Designing a minibinder against a Chloroflexota ATP-binding protein

The chemical problem at this site is to cover exposed hydrophobic side chains while accommodating the charged and polar groups among them. The target, an ATP-binding protein from Chloroflexota, presents a helix mixing leucines with arginines and glutamates, a short strand, and a loop leading into a methionine-bearing helix. Our binder has 78 residues in three helices. All structures and binding outcomes here are computed, not measured.

Target sequence: MPGNLRGQLEEARRRREVEQREFERQQAALHNGDIARGVHQRILIVGPCASGKSALVEALRQQGYNAHSAAQEHSHVKTMWLMNKPSHLIYLEVGIEAIKRRRNISWGAEYLQEENLRLAHARVHADCIINTDNLTPEQVVARALTFLHEAGLRE

Starting binder: NLPPLPQEEADAYAEVMLEYLEEAERLIKEVRRKGRDVSEMERELREMLRFIERFLEKRDMESFNEVHRYYEELRRLA

This is the structural model for those sequences.
């Protein structure tokens, strides 16, 4: 018999709730209680490894958005990203040559192609697609912010 | 060979797996109430639980993929 398996799953839910409340408290403090109306709307970022997901998530969270990433590129459940229940989906594209410049890695185009297959459902449903090949991290953030402003998540 | 998922991402999948567990238990109760044999559904549930446990230990997408597969089979049997 597994130990307290349900209890461990419930603890994970509790951790997520605590993290969300801490995020909201932090944003309220930074903006003197005037937090963006989109702080509760989940912005999900997906893309292949080395596409810059983590950097974009952090930058958007610093701007007050409820940004998260999901490891859709590693999941054989092609609709896994929907389980995050996002209000908006941002897809980061990257080509193999850009990855090689950024990471000095040994994987080939075949691995990226496999990740892109796992991401295909998310790609089709993305509200915003940003090709990162020739963009700096700051330019990627600017594109994402333009999208989010146009979507009405920040006035 | 991938590193374990960050805890924040793993917690999102753990919440999904809790929902799967609750729904699986509900479905088994419903099918049993209707007088149908639930043995096959219970077998799928036991496998699902084994992979949930592995996920909580390893935080790997392969374990989550198995949890999802067994959940979908259990639903099909309902």

In the starting model, the binder's first helix runs along the target's arginine-rich helix and also reaches the strand. Its second helix covers target Leu5 and Leu9, and its third meets the loop from target His74 to Val77, along with Met80 and Met83. Each candidate is made from the working design, the best so far, and compared with it.

1. Consider phenylalanine in place of binder Tyr20, a first-helix residue that only grazes target Met83. Predicted binding is about the same. The phenyl ring settles against Met83, a reasonable partner for it, but the extra contact brings no evident benefit. Tyr20 stays.

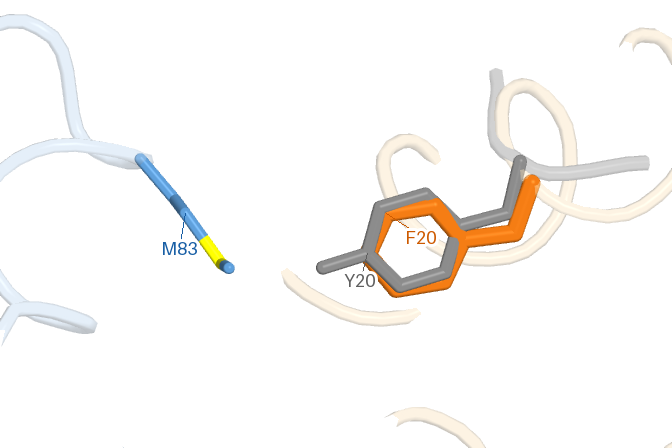
Phenylalanine in place of Tyr20 near target Met83, with the old side chain gray, the new one orange and target residues blue. The close-ups each come from a single predicted structure, whose polar contacts are dashed; some don't hold up in repeat predictions, and the text doesn't count them.

2. Next come arginine in place of binder Glu8, which brushes target Glu19 from the first helix, and valine in place of Leu56, which rests on target Leu5, Gln8 and Leu9 from the second. In silico, affinity improves. Arg8 forms salt bridges with target Glu19 and Glu58 and lies against His68 and Arg61, despite the latter's like charge. Val56 keeps only Gln8. Turning an acid near Glu19 into a base is a plausible explanation, although this candidate cannot separate the replacements. Both enter the working design.

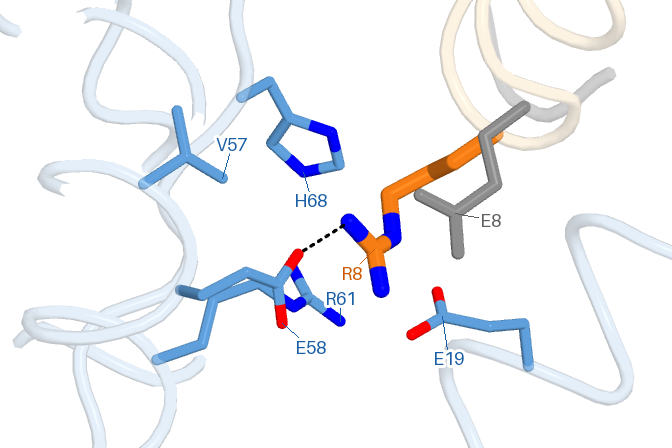
Arginine in place of Glu8, with target Glu19, Val57, Glu58, Arg61 and His68.

3. In the binder's first helix, methionine goes in place of Ala14, which scarcely reaches target Leu9 and Ala12, and glutamine in place of Glu22, which pairs with target Arg13. Modeling suggests that the binder gains affinity. Met14 packs against Leu9 and Ala12, while Gln22 gives up the salt bridge and just skims target Arg6. Added nonpolar contact may outweigh the lost ion pair, but neither replacement can be credited individually. Both are carried forward.

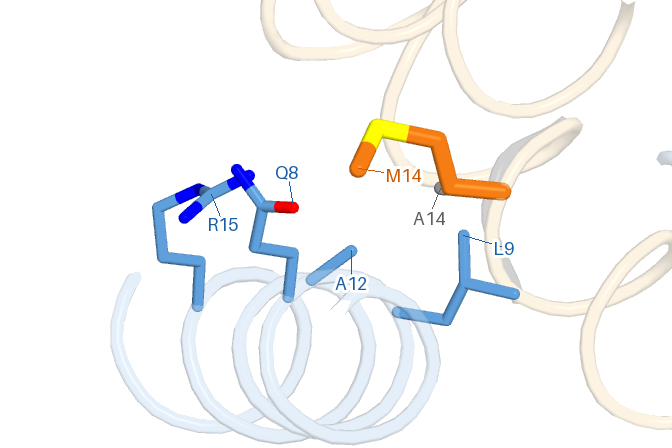
Methionine in place of Ala14, with target Gln8, Leu9, Ala12 and Arg15.

4. Consider isoleucine in place of binder Val16, which sits against target Met83. The prediction is essentially unchanged. Ile16 touches the same methionine and finds no new partner, so either branched hydrophobe seems adequate. The working design keeps valine.

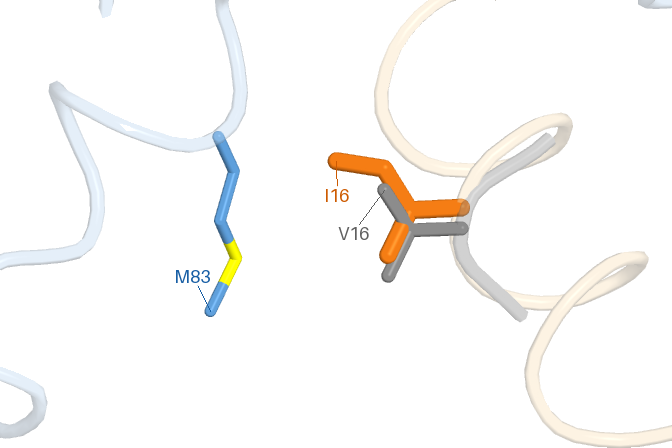
Isoleucine in place of Val16 beside target Met83.

5. This candidate has lysine in place of binder Arg8, the partner of target Glu19 and Glu58, and methionine in place of binder His68, which contacts target Val77 from the third helix. Computed affinity falls sharply. Lys8 touches Glu19 without forming either salt bridge, yet remains near the positive Arg61. Met68 keeps Val77 and adds target Met83, while hydrogen bonds to target Ser69 and the His74 backbone disappear elsewhere. Lysine may lack arginine's reach and broad hydrogen-bonding head, though Met68 could share the blame. Neither is kept.

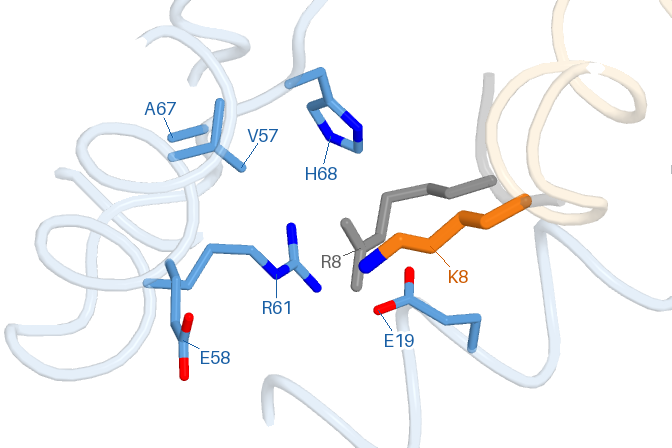
Lysine in place of Arg8, with target Glu19, Glu58, Arg61 and His68 among its neighbors.

6. Now tyrosine alone goes in place of binder Arg8, which both pairs with the target's glutamates and leans on its Arg61 and His68. The model suggests a loss of affinity. The ring packs against target Val57, Arg61 and His68 but cannot form salt bridges. Packing alone apparently does not make up for them, and Arg8 remains.

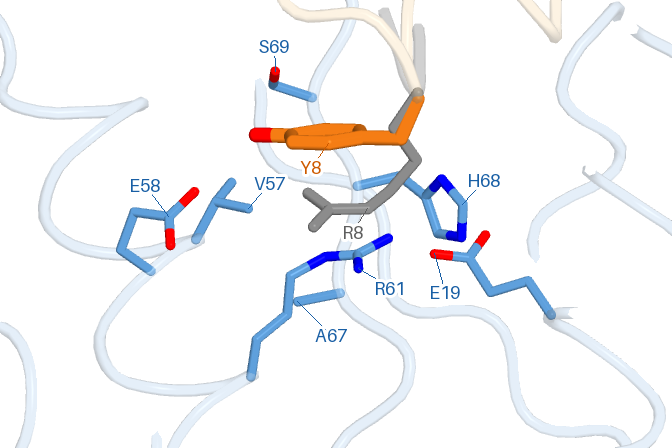
Tyrosine in place of Arg8, with target Glu19, Val57, Glu58, Arg61 and His68.

7. Consider proline in place of binder His68, the third-helix contact with target Val77. It is predicted to weaken binding. Pro68 still touches Val77, but binder Glu9 loses its hydrogen bond to target Ser69. Proline has no amide hydrogen to donate within a helix, so the cost may come from a disturbed backbone. Histidine is retained.

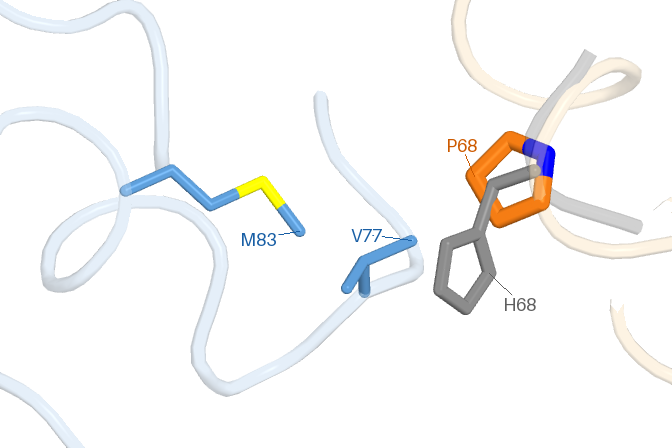
Proline in place of binder His68, with target Val77 and Met83.

8. Two neighbors in the binder's first helix change together: lysine in place of Met17, which touches target Leu9, and glutamate in place of Leu18, which touches Leu9 and Glu10. In silico, affinity drops steeply, and no reliable bound arrangement emerges. In the previous geometry, the pair would put charges against a leucine and bring an acid up to Glu10. Either could be costly, and both are discarded.

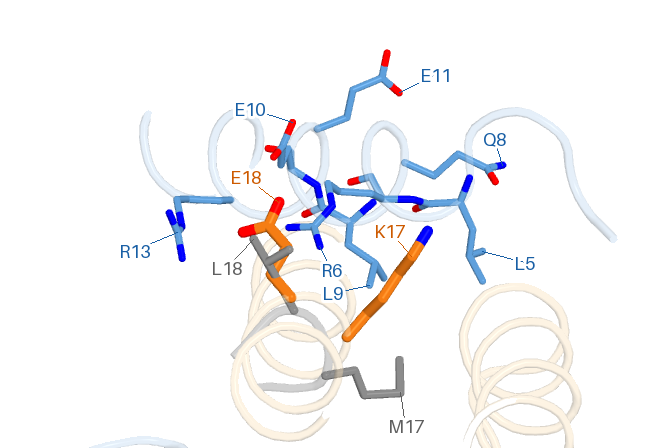
Lysine in place of Met17 and glutamate in place of Leu18, overlaid on the earlier pose near target Leu9 and Glu10.

9. Here tryptophan goes in place of binder Gln22, barely in reach of target Arg6, and histidine in place of Asn65, which hydrogen-bonds from the third helix to target Ser75 and the His74 backbone. Modeling points to a large loss of affinity. Trp22 remains peripheral, and His65 holds no consistent target contact. Losing the small amide's grip on the loop is the likelier cause, although the bulky tryptophan cannot be excluded. The working design is unchanged.

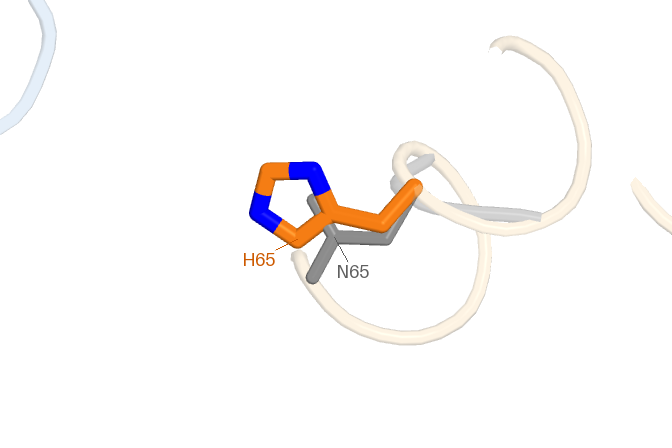
Histidine in place of Asn65, with the old binder overlaid on the new pose and no target residue close enough to draw.

10. Consider arginine in place of binder Glu15, which pairs with target Arg13 and Arg16, together with aspartate in place of Val16, which lies on target Met83. Predicted binding is much worse, with no dependable pose. Arg15 on the binder would face like charges, and Asp16 would press a carboxylate against a hydrophobic side chain. Both are plausible liabilities, and neither is adopted.

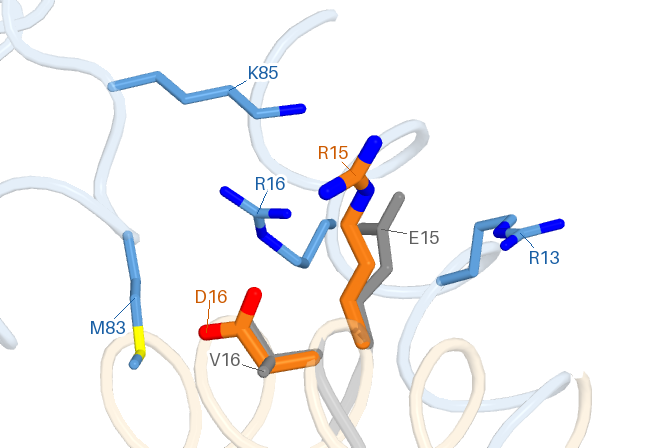
Arginine in place of Glu15 and aspartate in place of Val16, overlaid on the earlier pose with target Arg13, Arg16, Met83 and Lys85.

11. Aspartate goes in place of binder Glu9, which reaches from the first helix to pack on target Ala70 and hydrogen-bond to Ser69 and the Ala71 backbone. Computed affinity declines. Asp9 merely grazes Ser69. Since the charge is the same, the missing methylene probably leaves the carboxylate short of its partners. Glu9 stays.

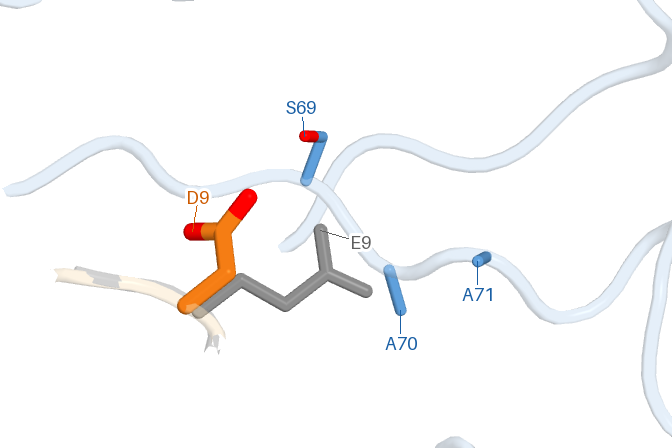
Aspartate in place of Glu9, with target Ser69, Ala70 and Ala71.

12. This candidate puts serine in place of binder Arg8 and glutamine in place of Glu15, the respective partners of target Glu19 and Glu58 and of target Arg13 and Arg16. The binder is modeled to lose affinity. Ser8 makes no lasting target contact, while Gln15 still touches Arg13 and hydrogen-bonds to Arg16. The loss of ion pairs at both positions probably matters, in unknown proportion. Both charged residues are retained.

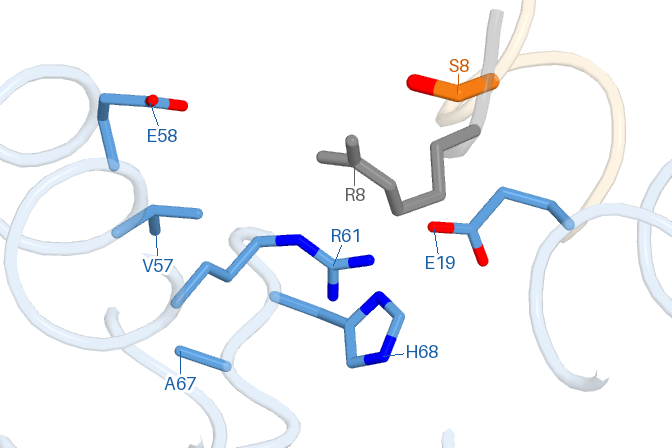
Serine in place of Arg8, with target Glu19, Glu58, Arg61 and His68 among the surrounding residues.

13. Consider valine in place of binder Ala12, a first-helix residue at the edge of contact with target Arg16 and Asn84. Predicted binding improves. Val12 packs against Asn84, suggesting that its extra methyl groups fill space that alanine leaves open. As the only replacement, it can take the credit, and it joins the working design.

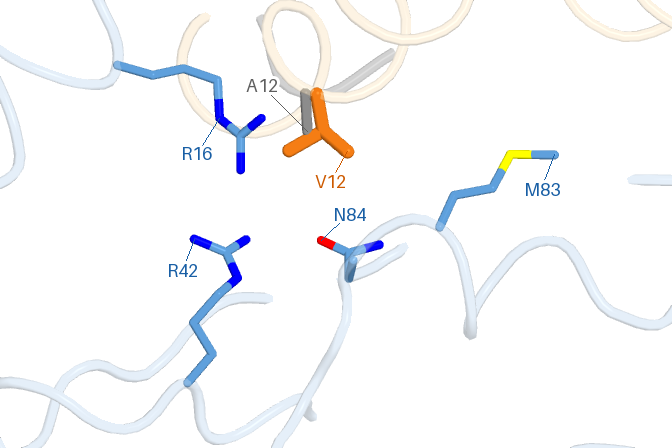
Valine in place of Ala12, with target Arg16, Arg42, Met83 and Asn84.

14. With Val12 present, tyrosine again goes in place of binder Arg8, which now pairs with target Glu19 and rests on Arg61 and His68. In silico, affinity declines. Tyr8 preserves the packing on Arg61 and His68 but loses Glu19, and binder Glu9 lets go of target Ala70 and Ala71. This strengthens the inference that arginine's salt bridge matters, and Arg8 is kept.

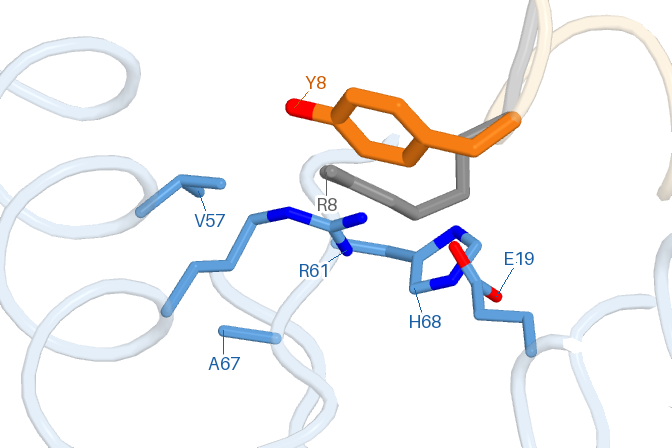
Tyrosine in place of Arg8, with target Glu19, Val57, Arg61, Ala67 and His68.

15. Next are phenylalanine in place of binder Glu9, which meets target Ala70 and the Ala71 backbone, and glutamate in place of Leu21, which lies along target Arg6. Modeling suggests a major loss of affinity and cannot place the binder with confidence. A phenyl ring cannot reproduce Glu9's hydrogen bond. Glu21 might suit an arginine electrostatically, but it sacrifices leucine's nonpolar surface. Their separate effects are unknown, and neither is kept.

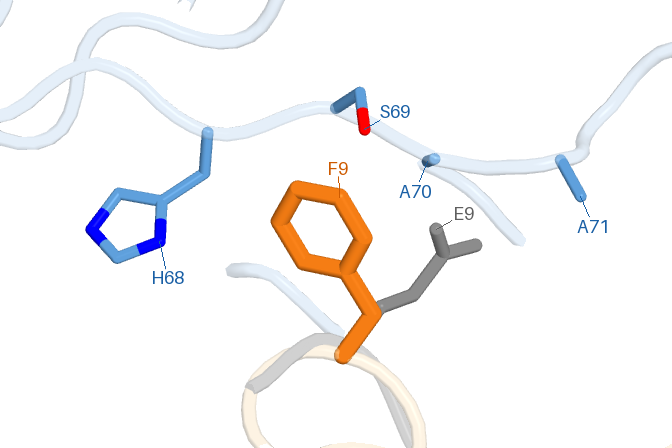
Phenylalanine in place of Glu9, overlaid on the earlier pose with target His68, Ser69, Ala70 and Ala71.

16. Consider alanine in place of binder Met14, which covers target Leu9 and Ala12, and glutamine in place of Met17, which also touches Leu9. Predicted binding is about level. Ala14 makes only glancing contact, while Gln17 still lies against Leu9. Neither methionine appears indispensable, which cautions against attributing the third candidate's gain to Met14 alone. With no clear advantage to the change, both methionines stay.

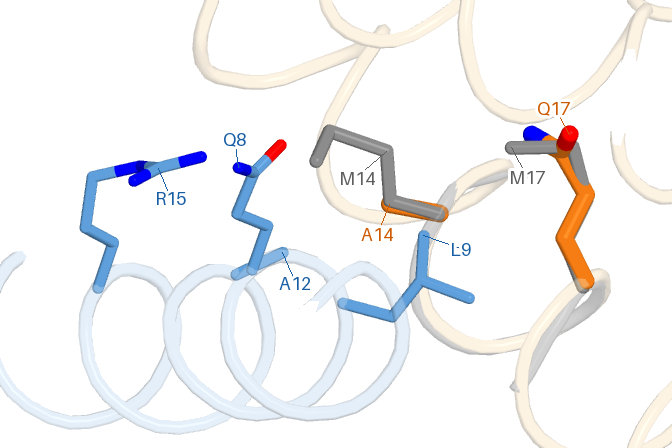
Alanine in place of Met14 and glutamine in place of Met17, with target Gln8, Leu9, Ala12 and Arg15.

17. Leucine goes in place of binder Glu9, the contact with target Ala70 and Ala71, and phenylalanine in place of Met14, the contact with target Leu9 and Ala12. Computed affinity is far lower, and the binding mode is unresolved. Leucine cannot hydrogen-bond to the Ala71 backbone, which fits the other losses at position 9, but the rigid ring at 14 could also crowd the target helix. Both are set aside.

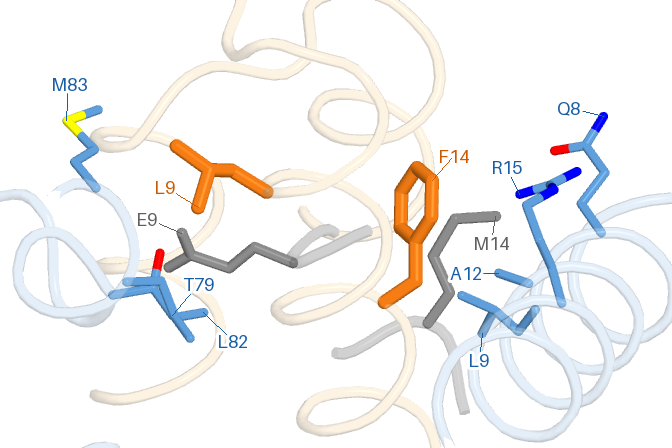
Leucine in place of Glu9 and phenylalanine in place of Met14, with target Leu9, Ala12, Leu82 and Met83 among the residues drawn.

The best design overall is candidate 13, which differs from the start by Arg8, Val12, Met14, Gln22 and Val56. Its interface is modeled with confidence, and it is predicted to bind far better than the starting binder.

Final binder: NLPPLPQREADVYMEVMLEYLQEAERLIKEVRRKGRDVSEMERELREMLRFIERFVEKRDMESFNEVHRYYEELRRLA

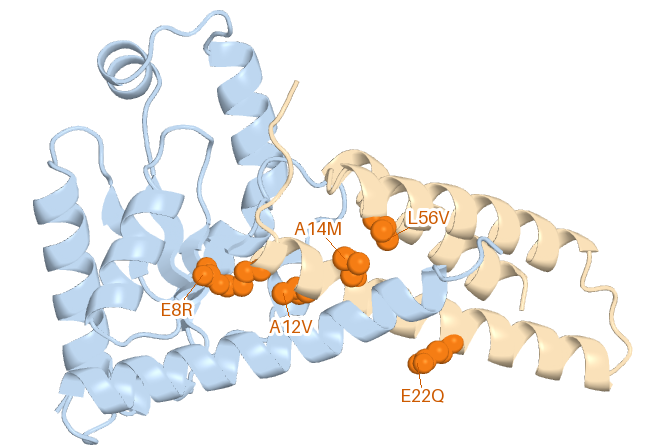
The final complex, with the target pale blue, the binder pale orange and side chains that differ from the start as orange spheres.

For this target, the predictions favor long, well-matched charged side chains on the binder's first helix: arginine at 8 for target Glu19, and glutamate at 9 for the backbone at target Ala71. They also favor valine over alanine at 12, against target Asn84. Evidence from paired replacements supports glutamate at 15 for target Arg13 and Arg16, and asparagine at 65 for target His74 and Ser75.

Between these polar anchors, the models favor valine or isoleucine at binder position 16 against target Met83, and leucines at 18 and 21 along the target's arginine-rich helix, although those leucines are tested only in pairs. Positions 14, 17 and 20 allow some latitude. The predictions argue against shortening Glu9, trading Arg8 for an aromatic ring, or putting proline at binder position 68. Less directly, they discourage hydrophobes at 9, a positive charge at 15, and charged side chains facing target Leu9 or Met83.